# Nanobody variants against L-fuculose-phosphate aldolase

The target, L-fuculose-phosphate aldolase from Bacillota: MLMIEERKKIVEFGKKLITEGLTTGTGGNISIVDREKGYFAISPSGIDYFETEIEDIVIMDLEGNVVEGKRKPSSEFEMHRLIYLNREESGAVVHCHSTFATVLACNRMDLPASNYIIADAGGKDIKCAEYATFGTREIGEKAVEAMVGRRACLQANHGQITFGKTLESAFNLAKTVEQLSKIHVFASACGKPVIIDDEEVENIVHRFQNYGQSTKEEQ

The starting nanobody (VHH): QVQLVESGGGVVQPGRSLRLSCAASGFTFRFYAMGWYRQAPGKQRELVASIGSLGRTINYADSVKGRFTISRDNSKNTMYLQMNSLKPEDTAVYYCATYGSGPNRKADYWGQGTQVTVSS

Folding the sequences together gives this model.
């Protein structure tokens, strides 16, 4: 069985998508890449997250072929594959239908720096990717375009997508995108958000490089 | 604007070689599997060879195995078909196309075609 530890993480974090309120039903999908083997493990299409077992996780190559698994992969595997092809630093991808990110996406709005934590996504804003039909290669192309210089985008009339070096990092960013979206929606409803200027966001990006406890060797 | 432009066709004698090129623009070439198709007069268009987006998965029609070689250079957005030991049966219009990832392998985009004529 290929990628056993990655499969276990996908099963665990699939449940967390539901319990932490980032999606409902079978919406959303999660993947982890093994770049040395050229494979990625991805959640299956249309299976309840609490009924998903490690055998239900699908292994694909980076050309979009199924390598191992009896289940159909997520119908949205192309946007995961294209992120891995375009961003060499990506190790995991999370897609979800979180409510407030989706509210902004339904308005086809970019998420601005109404809160300083947006710097965690890599810059001053999180762009809304142009509309494309779910499950197509085009939705992945639009997501890749919207994520230039970022680790996240909103997806018009659909939801959000994030990536990170690890599944933990990608998932935590998805929670941050939802929190930022909620803050921006409510700030707009009760007033006029004051947007943090570009220079200050850039300063915050640099400060975040030393935030918390470091676990990474520097070059 | 998506464009696929074939080149390298011509008239050759049996046993000779030709190299076809397909220049791609207007889309992210490295994301797409590609194929060479051909259509002889009075026949249905057929897949000759296909190549995955990274050049790792390659398939050939039985009629060309061992004689034709498909390749791609993603840095140049170009796909190639090296056609060796050409036979009169290889006479056709050759088309470059995206090779679909869906269950029916439907192409997203097609080139205009280039004529290959193998005459004794």
């Amino acid at each position: 069985m290929l990628m056993i530890e990655e499969r276990k993480k996908i099963v665990e974090f699939g449940k967390k998508l539901i319990t932490e309120g980032l999606t409902t039903g079978t919406g959303g999908n999660i993947s982890i890449v093994d770049r040395e083997k050229g494979y990625f493990a991805i959640s299956p299409s249309g299976i309840d997250y609490f009924e998903t077992e490690i055998e239900d996780i699908v292994i694909m190559d980076l050309e979009g072929n199924v390598v191992e698994g009896k289940r159909k992969p997520s119908s949205e595997f192309e946007m995961h594959r294209l992120i891995y092809l375009n961003r060499e630093e990506s190790g995991a991808v999370v897609h979800c239908h979180s409510t407030f990110a989706t509210v902004l996406a339904c308005n086809r709005m970019d998420l601005p720096a109404s809160n300083y934590i947006i710097a965690d996504a890599g810059g001053k804003d999180i762009k809304c990717a142009e509309y494309a039909t779910f499950g197509t290669r085009e939705i992945g192309e639009k997501a890749v375009e919207a994520m230039v210089g970022r680790r996240a985008c909103l997806q018009a009339n659909h939801g959000q997508i994030t990536f990170g070096k690890t599944l933990e990092s990608a998932f935590n960013l998805a929670k941050t995108v939802e929190q930022l979206s909620k803050i921006h929606v409510f700030a707009s409803a009760c007033g006029k958000p004051v947007i943090i200027d570009d220079e200050e966001v850039e300063n915050i990006v640099h400060r975040f490089q030393n935030y918390g406890q470091s676990t990474k060797e520097e070059q | 604007q998506v464009q696929l432009v074939e080149s390298g066709g011509g008239v050759v004698q049996p046993g000779r070689s030709l190299r076809l090129s397909c220049a791609a623009s207007g889309f992210t070439f490295r994301f797409y599997a590609m194929g060479w198709y051909r259509q002889a007069p009075g026949k249905q268009r057929e897949l000759v060879a296909s190549i995955g987006s990274l050049g790792r998965t390659i398939n050939y029609a039985d009629s060309v195995k061992g004689r034709f070689t498909i390749s791609r250079d993603n840095s140049k957005n170009t796909m190639y078909l090296q056609m060796n030991s050409l036979k009169p049966e290889d006479t056709a219009v050759y088309y470059c196309a995206t090779y679909g990832s869906g269950p029916n392998r439907k192409a997203d985009y097609w080139g205009q075609g280039t004529q290959v004529t193998v005459s004794s």

The site on the target combines a loop, Leu62 to Asn65, with helices bearing hydrophobic Leu82 and Leu85 among charged Glu78, Arg81, Arg137 and Glu141. The binder's CDR2 meets the loop, while CDR1 and CDR3 face the helices. Numbering is sequential along each chain and follows no antibody scheme.

All structures and effects on binding here are computed, not measured. Each variant changes the binder and is compared with its parent, the best design so far.

## 1. Arg30Asp + Ser101Tyr

Is Arg30Asp + Ser101Tyr a stronger binder than the parent?

No, it is predicted to be far weaker. In the parent, Arg30 hydrogen-bonds to target Asn86, and Ser101 grazes target Glu78 and Arg137. The variant cannot be placed reliably, so either the charge reversal or the bulky ring could be responsible.

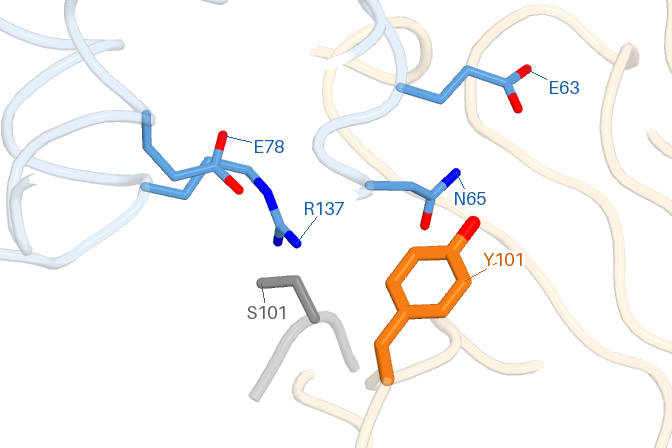
Ser101Tyr laid onto the parent's pose, with the old side chain gray, the new one orange, and target Glu63, Asn65, Glu78 and Arg137 blue. In every panel, a dashed line is a polar contact in that particular model; the description keeps to bonds found in a majority of the models.

## 2. Ser101Thr

With a budget only for improved binders, does Ser101Thr qualify?

It doesn't; predicted binding drops sharply. Threonine keeps the hydroxyl and adds a methyl group near target Glu78 and Arg137, yet no dependable pose emerges. Serine's faint contacts do not explain so large a loss.

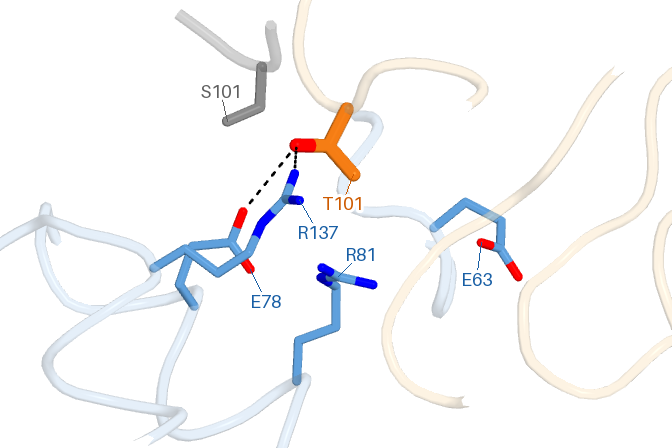
Ser101Thr with target Glu63, Glu78, Arg81 and Arg137.

## 3. Ser53Lys + Arg56His

Does Ser53Lys + Arg56His gain or lose affinity?

It loses a great deal of predicted affinity. Both original residues make backbone hydrogen bonds with target Glu63, and Ser53 also bonds to target Arg81. Lysine might repel that arginine, but the pose is uncertain and histidine may contribute too.

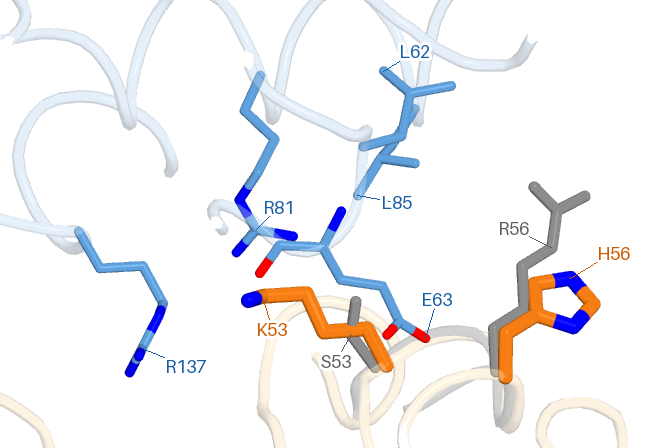
Ser53Lys + Arg56His laid onto the parent's pose, with target Leu62, Glu63, Arg81 and Leu85.

## 4. Gly52Ser

Say we engineer Gly52Ser into the binder: gain, loss or no real change?

A large predicted loss. Gly52 only brushes target Glu63, and the serine variant finds no clear placement. Even a small side chain may crowd this part of CDR2 or alter its shape.

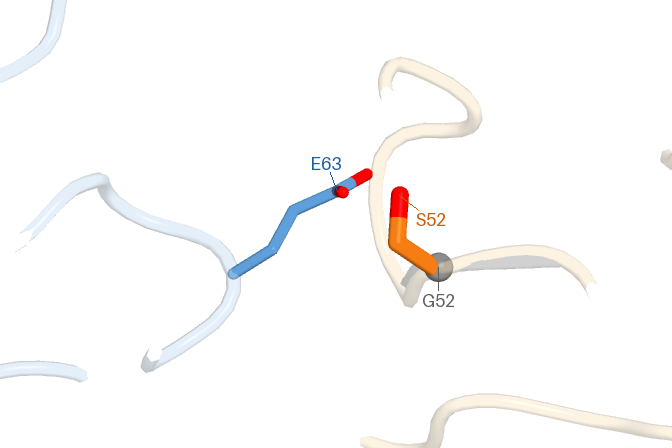
Gly52Ser laid onto the parent's pose, beside target Glu63.

## 5. Arg30Ile + Phe31Met

What verdict does Arg30Ile + Phe31Met earn?

Very unfavourable; computed binding falls steeply. The parent's Phe31 rests against target Leu82, Leu85 and Glu141 and makes a backbone hydrogen bond with target Arg81. Methionine lacks its flat ring, and isoleucine cannot reproduce Arg30's bond to target Asn86. Either could matter, and the variant has no trustworthy pose.

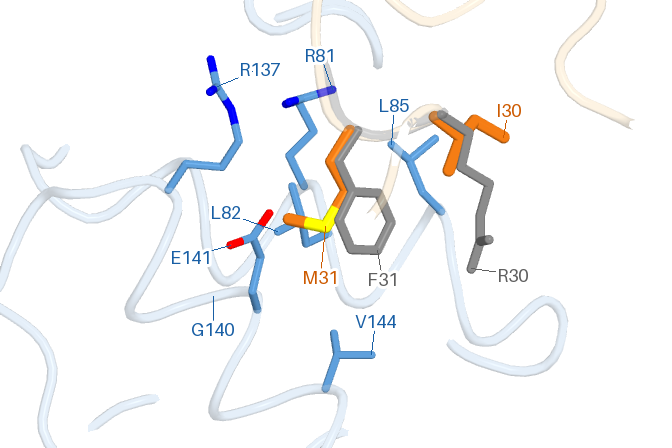
Arg30Ile + Phe31Met laid onto the parent's pose, with target Arg81, Leu82, Leu85 and Glu141.

## 6. Gly55Asn

Does Gly55Asn damage the interface?

Yes, binding is expected to suffer badly. Gly55 belongs to the run of CDR2 residues holding target Glu63 through backbone hydrogen bonds. The new contacts are unresolved, but this turn may need glycine's backbone freedom.

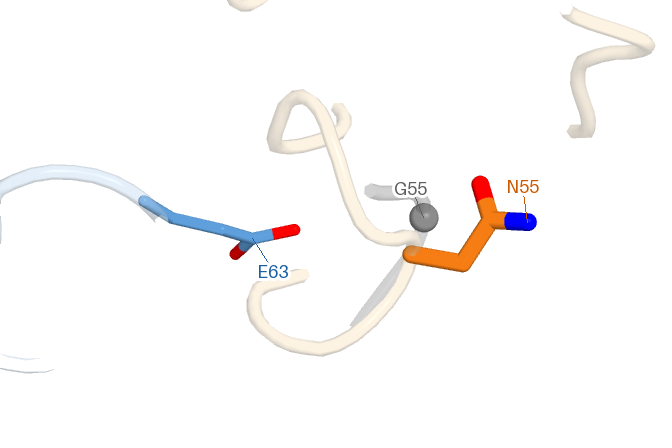
Gly55Asn laid onto the parent's pose, beside target Glu63.

## 7. Leu54Tyr + Arg105His

Does Leu54Tyr + Arg105His bind more strongly than the parent?

No, it is modelled as much weaker, with no settled pose. Leu54 nestles against target Leu62, Glu63 and Leu85, whereas Arg105 in CDR3 has no lasting target contact. That makes the larger tyrosine the likelier cause, though the pair does not isolate it.

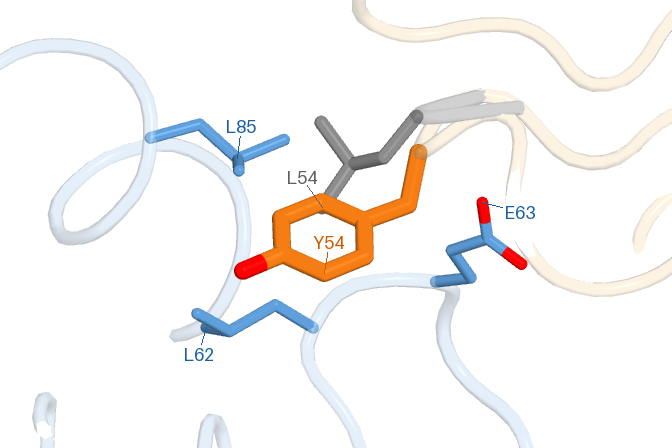
Leu54Tyr laid onto the parent's pose, with target Leu62, Glu63 and Leu85.

## 8. Leu54His

If only improvements are worth making, does Leu54His qualify?

It doesn't; computed binding goes far down. A polar ring probably suits target Leu62 and Leu85 less well than leucine's hydrophobic branch, although no reliable pose confirms this.

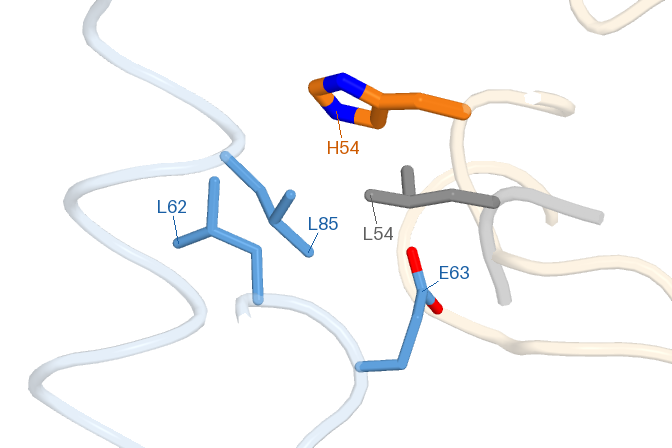
Leu54His with target Leu62, Glu63 and Leu85.

## 9. Ser101Met

Does Ser101Met gain or lose affinity against the parent?

It loses predicted affinity. Methionine puts a long nonpolar chain where serine lightly meets target Glu78 and Arg137. It may suit those charged neighbours poorly, but its placement is uncertain.

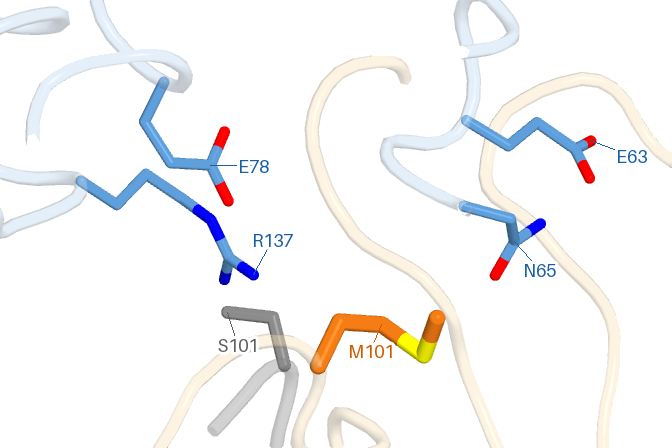
Ser101Met with target Glu63, Asn65, Glu78 and Arg137.

## 10. Phe31Leu

Suppose we introduce Phe31Leu: gain, loss or no real change?

A heavy loss is predicted, and no convincing pose remains. Leucine is still hydrophobic, which suggests that target Leu82, Leu85 and Glu141 need the size and shape of the aromatic ring.

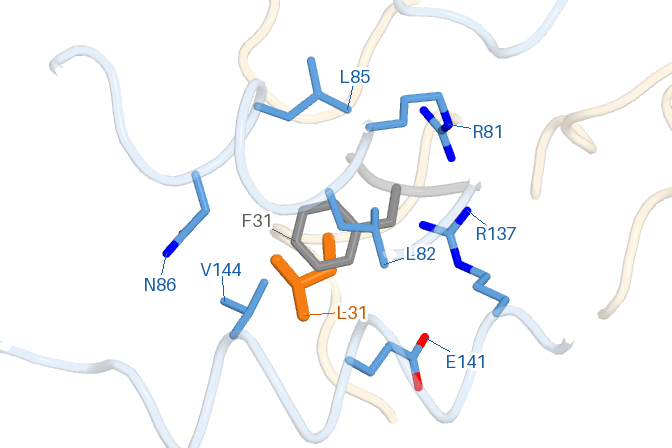
Phe31Leu with target Arg81, Leu82, Leu85 and Glu141.

## 11. Gly100Glu

What is the verdict on Gly100Glu?

Favourable; predicted binding rises, and this variant becomes the parent. Gly100 has no stable target contact, and Glu100 only skims target Arg137. Nearby, binder Tyr99 gains a backbone hydrogen bond with that arginine and Ser101 settles against it and target Glu78, while binder Asp108 loses its salt bridge to it. Glutamate may help by repositioning CDR3 and offering a complementary charge.

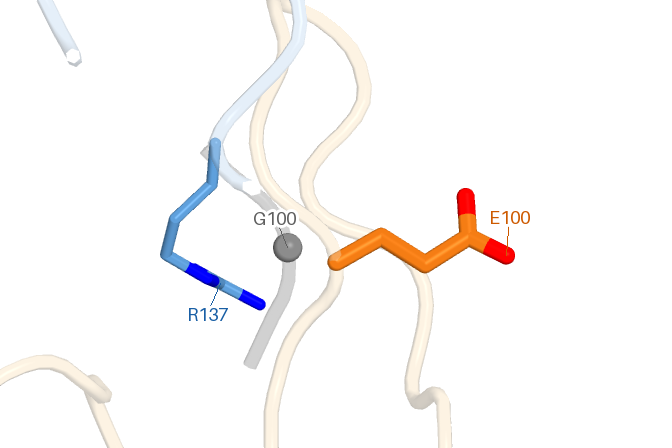
Gly100Glu beside target Arg137.

## 12. Phe31Asn + Arg56Tyr

Would Phe31Asn + Arg56Tyr harm the interface?

Yes, modelled binding suffers severely, leaving the pose in doubt. Small, polar asparagine replaces the ring covering target Leu82 and Leu85, while tyrosine removes a positive charge lying against target Glu63. The result fits a need for Phe31, though both changes may contribute.

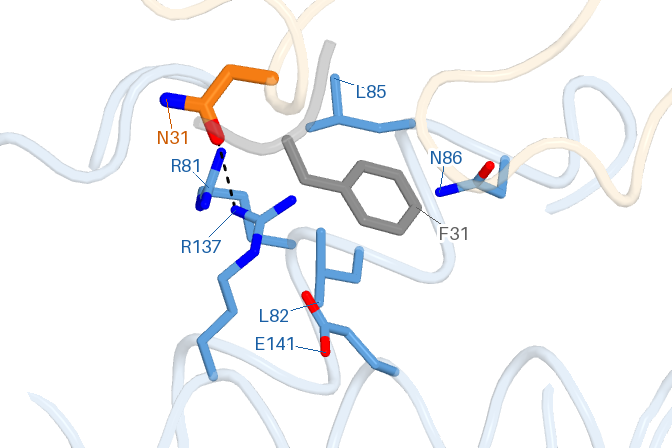
Phe31Asn with target Leu82, Leu85, Asn86 and Glu141.

## 13. Ser101Thr + Pro103Gly

Is Ser101Thr + Pro103Gly a stronger binder than the parent?

Yes, it is predicted to be stronger, and both changes carry forward. The parent's Ser101 hydrogen-bonds to target Glu78 and leans on Glu78 and Arg137. Thr101 has no persistent contact, nor does either residue at position 103. Binder Phe31 gains contact with target Asn86, but Tyr99 loses its bond to target Arg137.

These contacts do not readily explain the gain. Since Ser101Thr alone fares badly in variant 2, its effect seems to depend on context, perhaps Glu100 or the flexibility of Gly103.

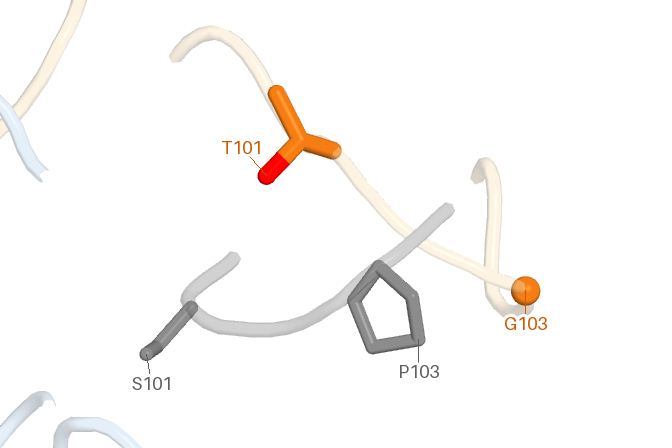
Ser101Thr + Pro103Gly with the parent laid onto the new pose, and no target residue near enough to draw.

## 14. Arg56Lys + Tyr99Leu

On a budget reserved for better binders, does Arg56Lys + Tyr99Leu qualify?

It qualifies; computed binding goes up, and this becomes the parent. Lys56 keeps the positive charge and the backbone hydrogen bond with target Glu63, though not arginine's packing there. Leu99 makes a backbone hydrogen bond with target Arg137, where the parent's Tyr99 has no consistent contact.

Binder Thr101 now lies against target Phe77 and Glu78 and hydrogen-bonds to the latter. The smaller leucine may let CDR3 seat more closely, but neither change is tested alone.

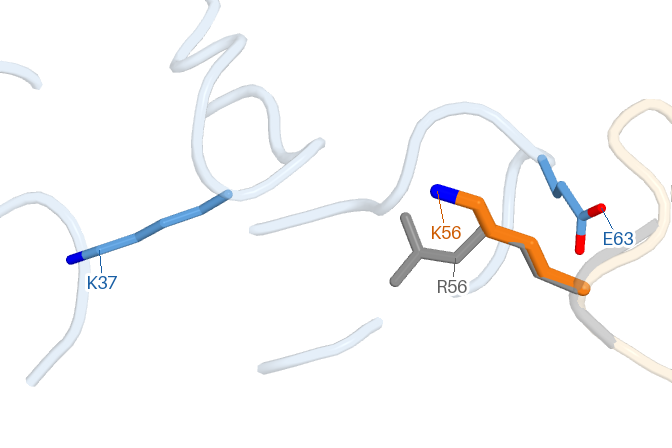
Arg56Lys with target Lys37 and Glu63.

## 15. Ser53Asp

Is affinity gained or lost with Ser53Asp?

It is predicted to fall. Aspartate turns serine's hydrogen bond with target Arg81 into a salt bridge and adds a backbone bond with target Glu63, while binder Phe31 reaches target Val144. However, binder Leu54 loses contact with target Leu62, and Asp108 loses its salt bridge to target Arg137, which this parent has regained. The attractive new charge pair apparently fails to offset the disturbance elsewhere.

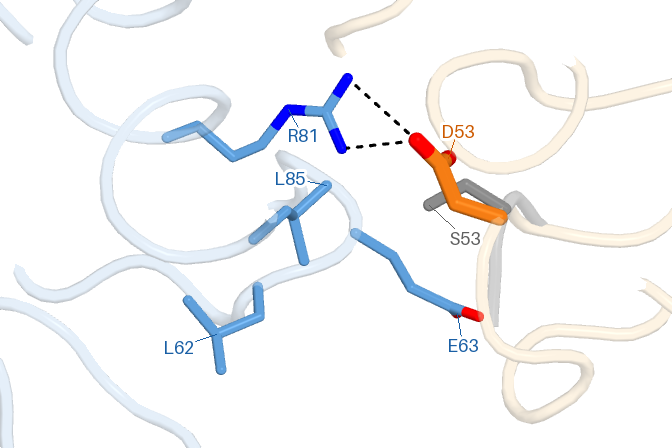
Ser53Asp with target Leu62, Glu63, Arg81 and Leu85.

## 16. Ser53Lys

Say we make Ser53Lys alone: gain, loss or no real change?

A large computed loss, with no credible pose. A long, positive side chain replaces the hydroxyl that bonds to target Arg81, so crowding and repulsion are both plausible.

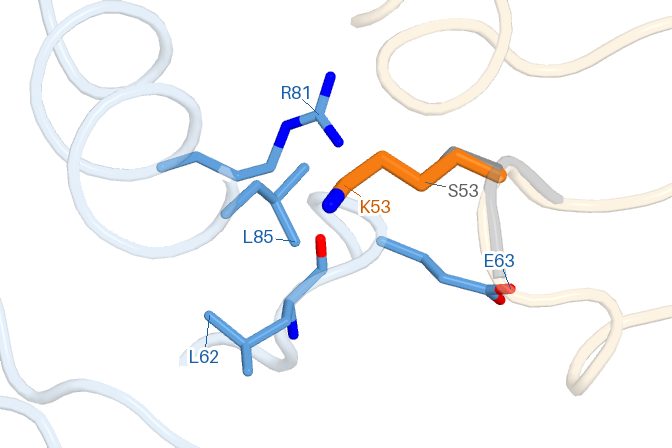
Ser53Lys laid onto the parent's pose, with target Leu62, Glu63, Arg81 and Leu85.

## 17. Ser53Asn + Leu99Trp

What verdict would you give Ser53Asn + Leu99Trp?

Strongly unfavourable; predicted binding plunges. Asn53 retains the hydrogen bond to target Arg81 and touches target Glu63, but Trp99 loses the backbone bond with target Arg137. Binder Thr101 also loses its packing with target Phe77 and Glu78, as does Phe31 with target Glu141. Bulky tryptophan may unseat CDR3, although asparagine could share the blame.

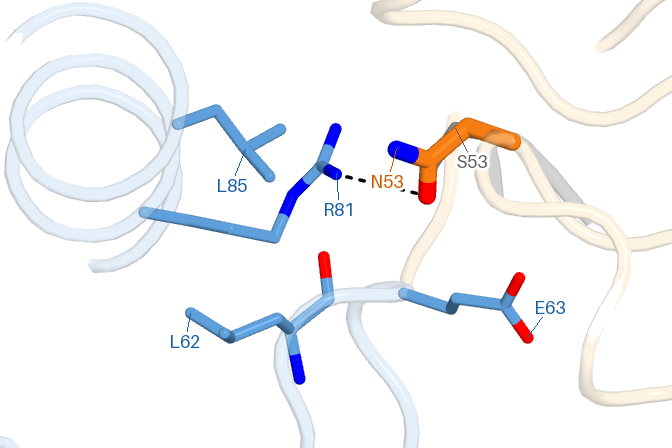
Ser53Asn with target Leu62, Glu63, Arg81 and Leu85.

## The best design and what the target wants

Variant 14 ranks highest and is predicted to bind far better than the start. It carries Arg56Lys + Tyr99Leu + Gly100Glu + Ser101Thr + Pro103Gly, and its interface is modelled with confidence.

Its sequence: QVQLVESGGGVVQPGRSLRLSCAASGFTFRFYAMGWYRQAPGKQRELVASIGSLGKTINYADSVKGRFTISRDNSKNTMYLQMNSLKPEDTAVYYCATLETGGNRKADYWGQGTQVTVSS

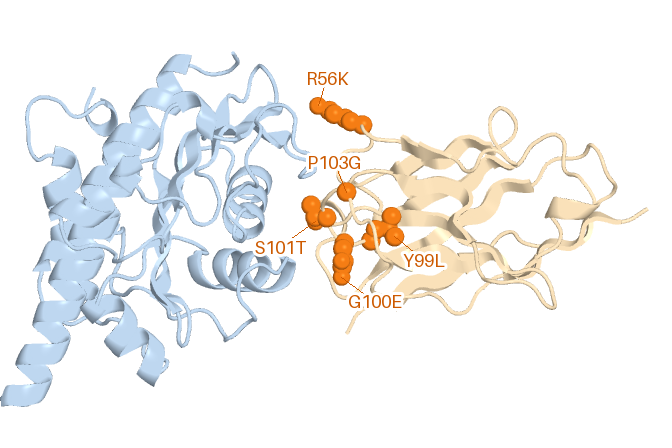
The final complex, with the target pale blue, the binder pale orange and side chains that differ from the start as orange spheres.

In CDR1, the predictions favor aromatic Phe31 over target Leu82 and Leu85. Beside it, binder Arg30 and Tyr32 hydrogen-bond to target Asn86 and Glu141, respectively, though neither is tested alone.

In CDR2, they favor a compact loop gripping target Glu63 through backbone bonds: glycines at 52 and 55, small Ser53 facing target Arg81, and aliphatic Leu54 against target Leu62 and Leu85. Position 56 accommodates lysine or arginine, and Thr57 bonds to target Glu63 and Asn65.

CDR3 offers the most room for predicted gains. Acidic Glu100 helps on its own, while Leu99, Thr101 and Gly103 are favored as parts of combinations. In the final model, small, polar Thr101 hydrogen-bonds to target Glu78, Arg81 and Arg137, and binder Leu99 and Asp108 also hold Arg137.

The predictions argue against replacing Phe31 or the CDR2 glycines, placing a charge at 53 or a polar ring at 54, and adding large side chains at 101 or, less certainly, at 99.